Researcher: The target is a DNA-binding MarR family transcriptional regulator from Alphaproteobacteria.

Target sequence: MSETGALPWDNPRFRNWIALVRAEKAVVRALTRELAALDLKIGQLDVMMNIFRHPGMSQHEVARKLLVGRSNITMLVPQLETQGLVRREGDPKDKRIIRLYLTDTGTQKLMEALKVYTQLLDKVMAQSTPAQCDALGDQMRRIEQMLDTGED

Starting minibinder: SERERSLRKLKAYLETMLEVFPQLEPDEQEDFARGSIRWARRQLKKRGNDPEVKKAVDEFVAKMRALVAASQ

Predicted starting complex, target first:
Amino acid sequence: MSETGALPWDNPRFRNWIALVRAEKAVVRALTRELAALDLKIGQLDVMMNIFRHPGMSQHEVARKLLVGRSNITMLVPQLETQGLVRREGDPKDKRIIRLYLTDTGTQKLMEALKVYTQLLDKVMAQSTPAQCDALGDQMRRIEQMLDTGED
Amino acid sequence: SERERSLRKLKAYLETMLEVFPQLEPDEQEDFARGSIRWARRQLKKRGNDPEVKKAVDEFVAKMRALVAASQ
């Protein structure tokens, strides 16, 4: 912990940013606890949702879209396979490419996890008006756009 | 019966898909709807196009398409 102006929390402009960071971490902790009852990790949910929306997505493509970090993919996919939630297939044209699909059990588990997720969100957002939620979302999207390098 | 229990579980998953849809970012909604419809139709096929399953899936598809249309 430094006393210099290099530390964000010493800057008055960053006080509300610290509240955002803490709120996000609190949500992640709560979701982690809820998913544990389903024998799932947050990273596994992230992978499953990507595959659900885009069946046959390559393992590299999924890694690029993960919210929890790309380095986790090499651990997460084998775990999901062992649980019978995901299956791997080699691409017919290039067997070095691994295509990912949800099993029917995987889709069912995903829906169970998404129900937990939406129930948590309803609870967390119960005190916020739609206008407050929209304003927050608008600001977060603006930050994302401003900082998006476009490297894809 | 097992058939009735299986149908109730399927309906519950379809309802979850409808509940999740409005919670998603706009750029994710169409892909989610498409995946949901694809899965629902596969469940119907796996159950031999059972008329009660077909009714549930057809109603779900109509509701999901209405949600997609309203979001645009």

Modeller: Every structure and binding outcome here comes from computation, not from laboratory measurement.

Researcher: The first step combines binder mutations E25I, E28R and F32M. Glu25 and Glu28 form salt bridges with the target's Arg141 and Arg53 respectively, and Phe32 rests against its Met49, Phe52 and Met111. What happens?

Modeller: Predicted binding is far weaker, so the starting design remains the current lead. Both bridges vanish, Arg28 puts a positive charge beside target Arg53, and Met32 reaches only target Phe52. Repulsion and lost packing probably both contribute, but their effects can't be separated.

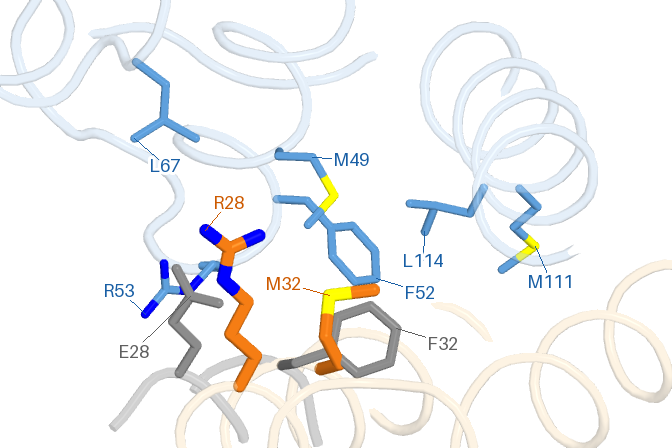
F32M and E28R near target Met49, Phe52, Arg53 and Met111, with old side chains gray, new ones orange and target residues blue. The close-ups each come from a single predicted structure, whose polar contacts are dashed; the discussion ignores those that don't recur across predictions.

Researcher: What about T16D? Thr16, on the binder's first helix, lies against target Met111.

Modeller: It ranks far worse, and no reliable binding arrangement emerges. A likely reason is the cost of pulling a charged group out of water to sit against methionine.

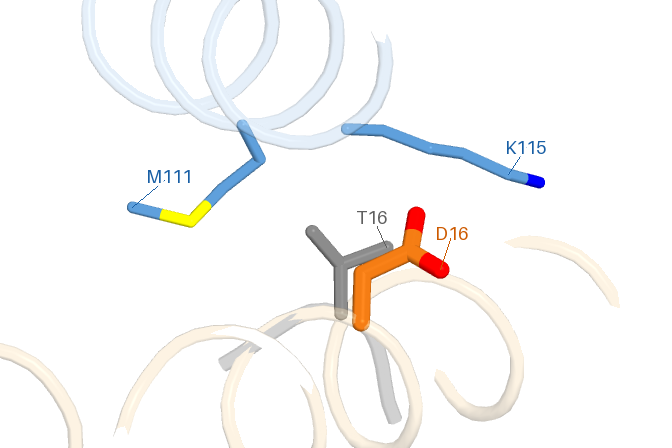
T16D with target Met111 and Lys115.

Researcher: Next come A12S, Q23R and W39F. On the first helix, Ala12 has no stable contact and Gln23 touches target Thr118. Trp39, on the second, meets target Thr107.

Modeller: This ranks better, and all three enter the current lead. Arg23 keeps its contact and adds a salt bridge to target Asp122, Phe39 still meets target Thr107, and Ser12 stays unengaged. Binder Asp31 also gains a hydrogen bond to target His54. The bridge plausibly helps, though this step isolates no single mutation.

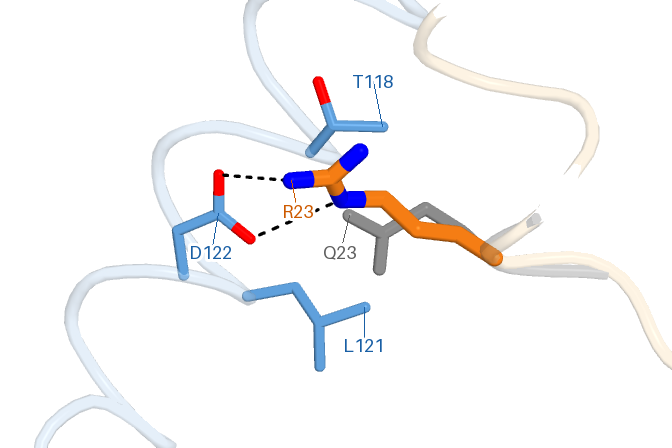
Q23R with target Thr118, Leu121 and Asp122.

Researcher: And D31N? Asp31, on the second helix, leans on target Arg53 and His54 and makes that hydrogen bond.

Modeller: Predicted binding is stronger, so Asn31 carries forward. The neutral amide touches both residues without the hydrogen bond. Some other contacts drop out, including binder Glu25's bridge to target Arg141, so the contacts don't explain the gain.

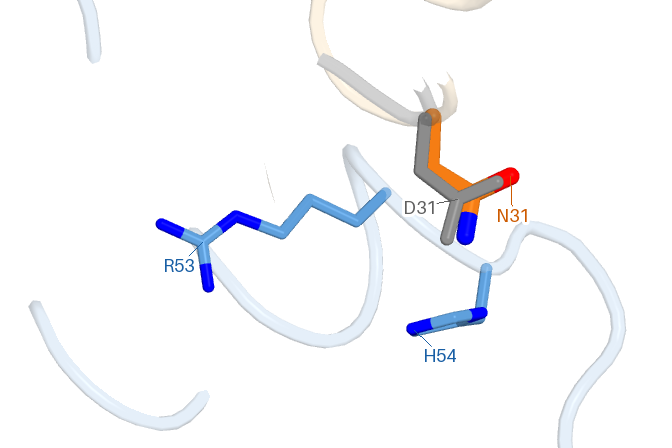
D31N with target Arg53 and His54.

Researcher: D27E changes a second-helix aspartate that has no lasting target contact. How does it fare?

Modeller: It ranks about the same and isn't kept. Glu27 retains the charge and likewise finds no partner. Binder Arg38 loses contact with target Pro55, at no apparent cost.

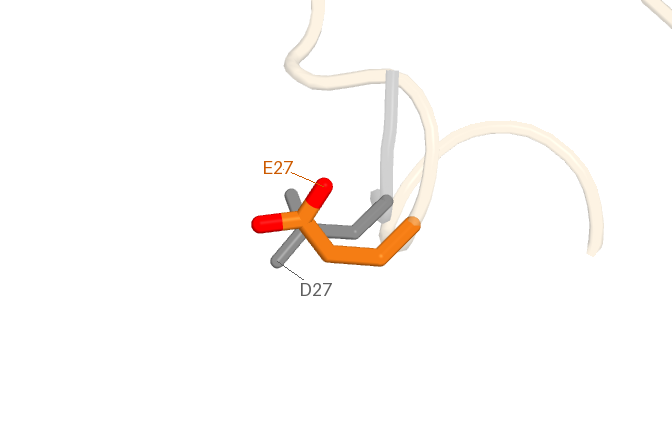
D27E, with no target residue near enough to draw.

Researcher: What does T16E do? In the current lead, Thr16 touches target Met111 and Lys115.

Modeller: Predicted binding is far weaker, although Glu16 still touches both. With the aspartate result, this suggests that a negative charge suits this spot poorly, even with a lysine nearby.

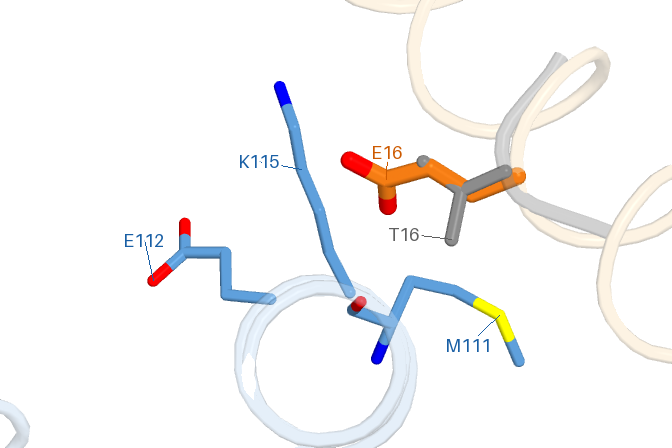
T16E with target Met111, Glu112 and Lys115.

Researcher: Now Y13E, F32K and R38E. Tyr13, on the first helix, touches target Gln108 and hydrogen-bonds to target Glu112. On the second, Phe32 sits among target Met49, Phe52, Met111 and Leu114, and Arg38 meets target Pro55.

Modeller: The variant ranks far worse and can't be placed on the target with confidence. Putting lysine into a hydrophobic patch is probably costly, but either glutamate could share the blame.

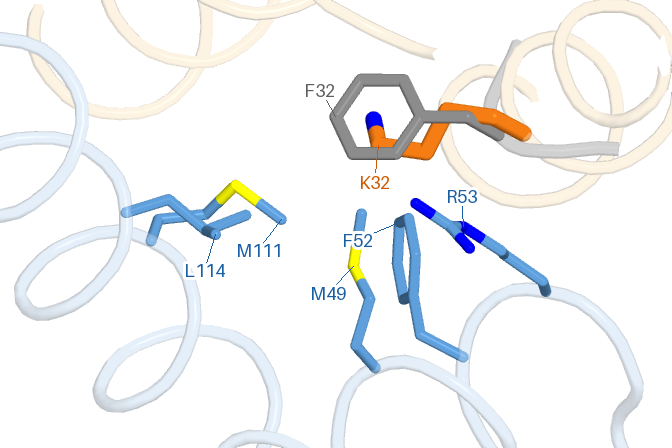
F32K laid onto the earlier design's pose, with target Met49, Phe52, Met111 and Leu114.

Researcher: How about G35Y, F39N and Q43K, all on the second helix? Gly35 grazes target Phe52, Phe39 rests on target Thr107, and Gln43 only just reaches target Asp104.

Modeller: Predicted binding is far weaker, and the binder shifts. Tyr35 reaches target Pro55 and Tyr101, while Asn39 brushes target Asp104 and Lys43 forms a salt bridge with it. However, binder Tyr13 leaves target Gln108 and Glu112, and binder Met17 leaves target Met111. The new contacts apparently don't make up for those displaced.

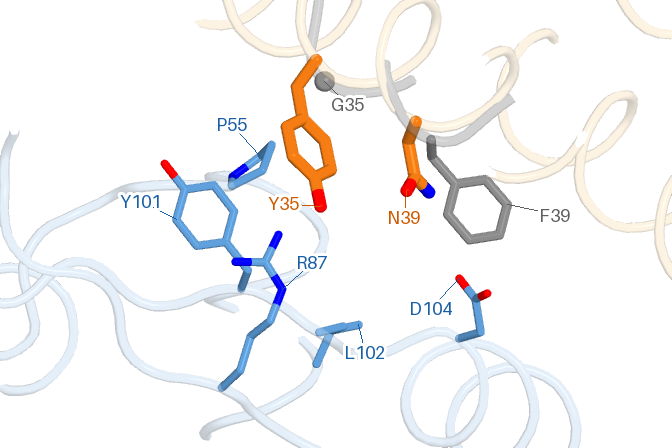
G35Y and F39N with target Pro55, Tyr101 and Asp104, the old binder laid onto the new pose.

Researcher: S36W replaces a second-helix serine that lightly touches target Phe52. What is the result?

Modeller: It ranks worse. Trp36 contacts target Phe52, Pro55, Leu102 and Thr107 and hydrogen-bonds to that phenylalanine's backbone. But the binder moves, and its Tyr13, Met17 and Val20 lose interactions with target Glu112, Met111 and Leu114 respectively. The large ring seems to fit only by unseating the first helix.

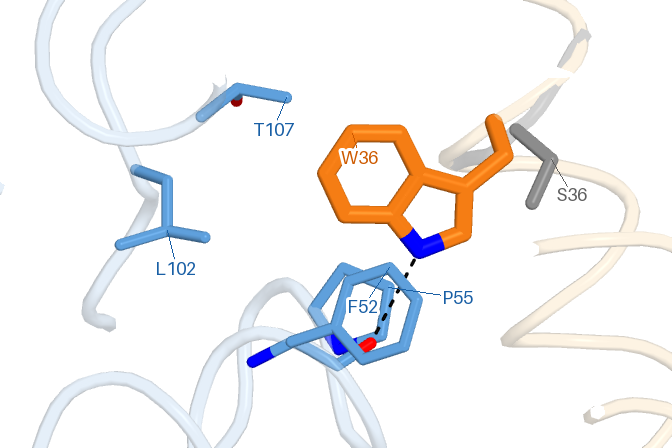
S36W with target Phe52, Pro55, Leu102 and Thr107, the old binder laid onto the new pose.

Researcher: And E19D? Glu19, on the first helix, has no consistent target contact.

Modeller: This one ranks better and becomes the current lead. Asp19 grazes target Thr118, binder Arg42 gains packing against target Asp104, and binder Arg38 leaves target Pro55. These small changes offer no clear explanation.

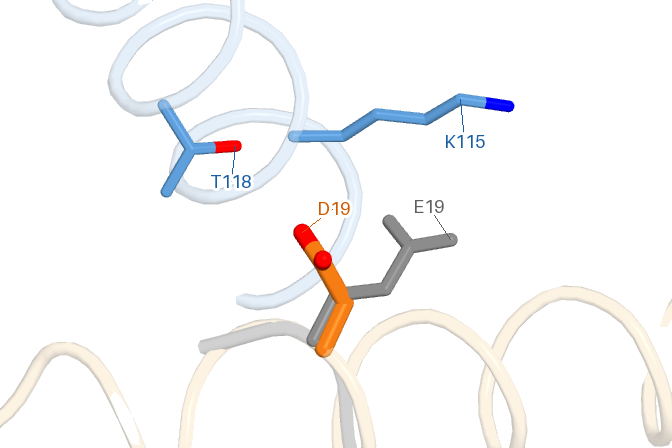
E19D with target Lys115 and Thr118.

Researcher: Next is Y13R. Tyr13 now lies against target Gln108, Met111 and Glu112, with a hydrogen bond to the glutamate.

Modeller: Predicted binding becomes far weaker. Arg13 keeps only target Gln108 and forms no salt bridge with target Glu112. Tyrosine likely supplies a flat packing surface and a well-placed hydrogen bond that a flexible, charged chain can't reproduce.

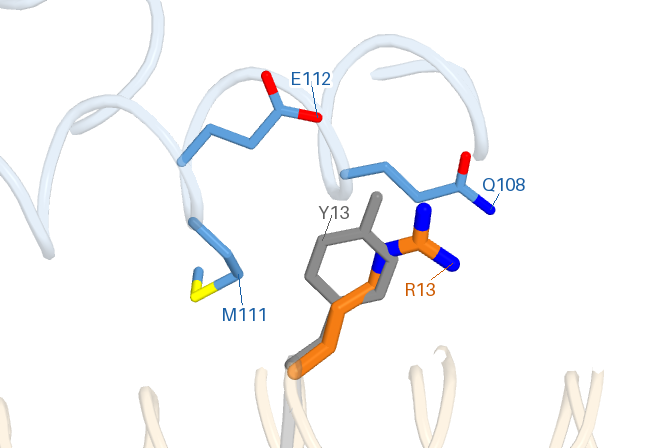
Y13R with target Gln108, Met111 and Glu112.

Researcher: What about S6E? Ser6, early in the first helix, has no stable partner on the target.

Modeller: The ranking is essentially unchanged, and the current lead stands. Glu6 also finds no partner, probably because it lies outside the interface.

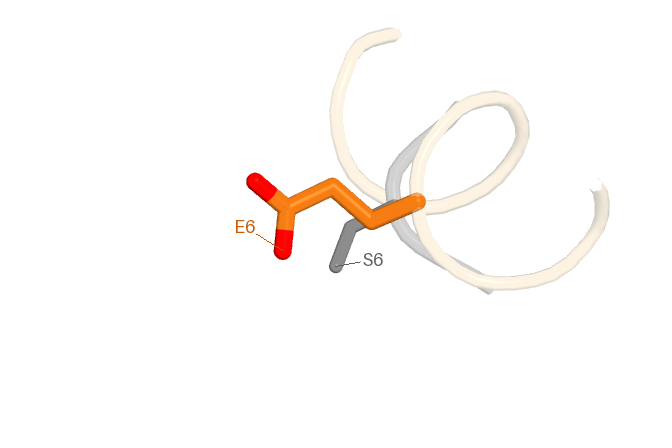
S6E, with no target residue near enough to draw.

Researcher: F32Y adds a hydroxyl to the ring that now touches target Met49, Phe52, Arg53 and Met111. How does that compare?

Modeller: Predicted binding is weaker. Tyr32 loses target Met111 while keeping the others, and a new hydrogen bond from binder Glu28 to target His54 doesn't compensate. The polar hydroxyl probably fits this largely hydrophobic site poorly.

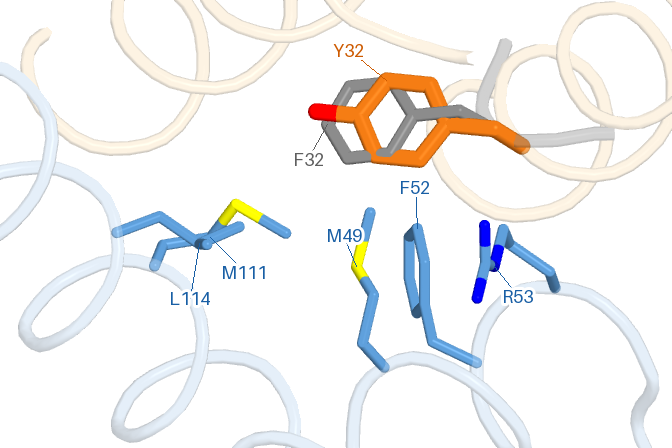
F32Y with target Met49, Phe52, Arg53 and Met111.

Researcher: And G35A, where the binder's glycine just brushes target Phe52?

Modeller: It ranks about level, so glycine stays. Ala35 settles against target Phe52, suggesting there is room for a methyl group but little to gain from it.

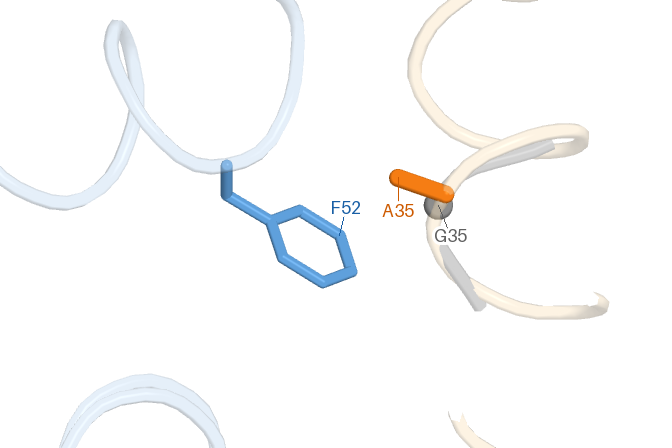
G35A with target Phe52.

Researcher: Now D19P, F32W and R42E. Asp19 grazes target Thr118, Phe32 occupies the patch around target Phe52 and Met111, and Arg42 lies against target Asp104 in a salt bridge.

Modeller: Together they rank far worse. Trp32 trades target Met111 for Leu110 and Leu114, Pro19 and Glu42 hold no contacts, and binder Tyr13 leaves target Gln108 and Glu112. Proline may distort the helix, tryptophan may crowd the site, and the charge reversal removes a bridge. Their shares are unknown.

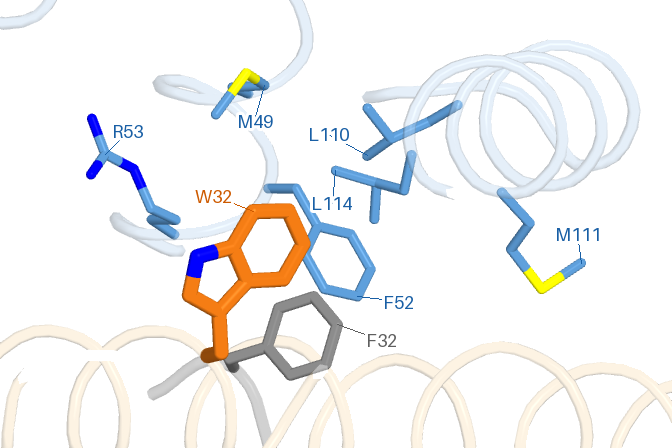
F32W with target Met49, Phe52, Leu110, Met111 and Leu114.

Researcher: What does R23A do? Arg23 touches target Thr118 and pairs with target Asp122.

Modeller: Predicted binding is weaker, so arginine stays. Ala23 loses both interactions, and binder Tyr13 and Phe32 each lose some packing. This supports the idea that arginine's reach and charge are useful here.

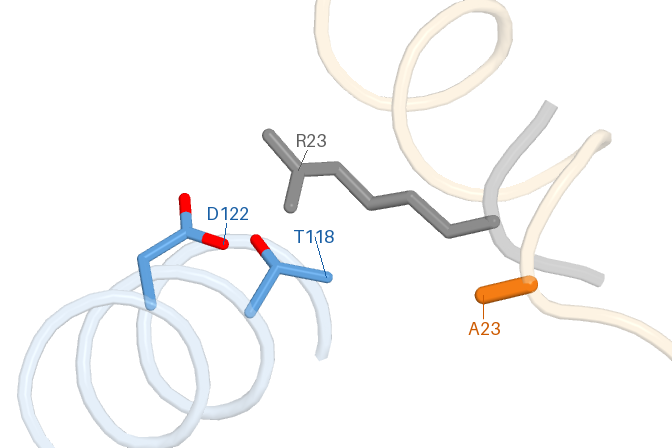
R23A with target Thr118 and Asp122.

Researcher: Which design is best overall?

Modeller: The one carrying A12S, E19D, Q23R, D31N and W39F. It ranks far better than the start, and its interface is predicted with confidence.

Its sequence: SERERSLRKLKSYLETMLDVFPRLEPDEQENFARGSIRFARRQLKKRGNDPEVKKAVDEFVAKMRALVAASQ

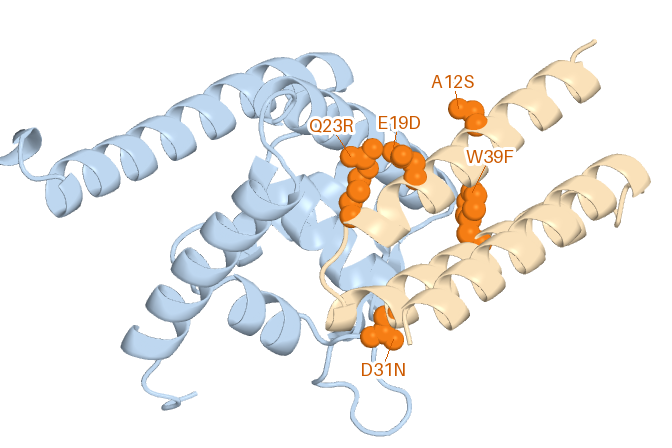
The final complex, with the target pale blue, the binder pale orange and side chains that differ from the start as orange spheres.

Researcher: What does this target want from a binder?

Modeller: The predictions favor a hydrophobic center over the target's Met49, Phe52, Met111 and Leu114, covered by the binder's Phe32, Met17, Val20 and Leu24. Position 32 prefers phenylalanine to tyrosine; its other replacements appear only in combinations, all ranking far worse. Beside this center, binder position 13 favors tyrosine, hydrogen-bonded to target Glu112, and position 16 favors neutral threonine over either acid.

Around the edge, the favored design pairs opposite charges: binder Arg23 with target Asp122, binder Glu25 and Glu28 with target Arg141 and Arg53, and binder Arg42 and Lys46 with target Asp104. Of these, only Arg23 is tested alone. Binder Asn31 and Asp19 also improve predicted binding, for unclear reasons.

The predictions argue against acids at binder position 16, arginine at 13, alanine at 23, tryptophan at 36 and, less directly, reversing the edge charges. Extra contacts from bulky side chains seem to be a poor trade when they pull the first helix from its place.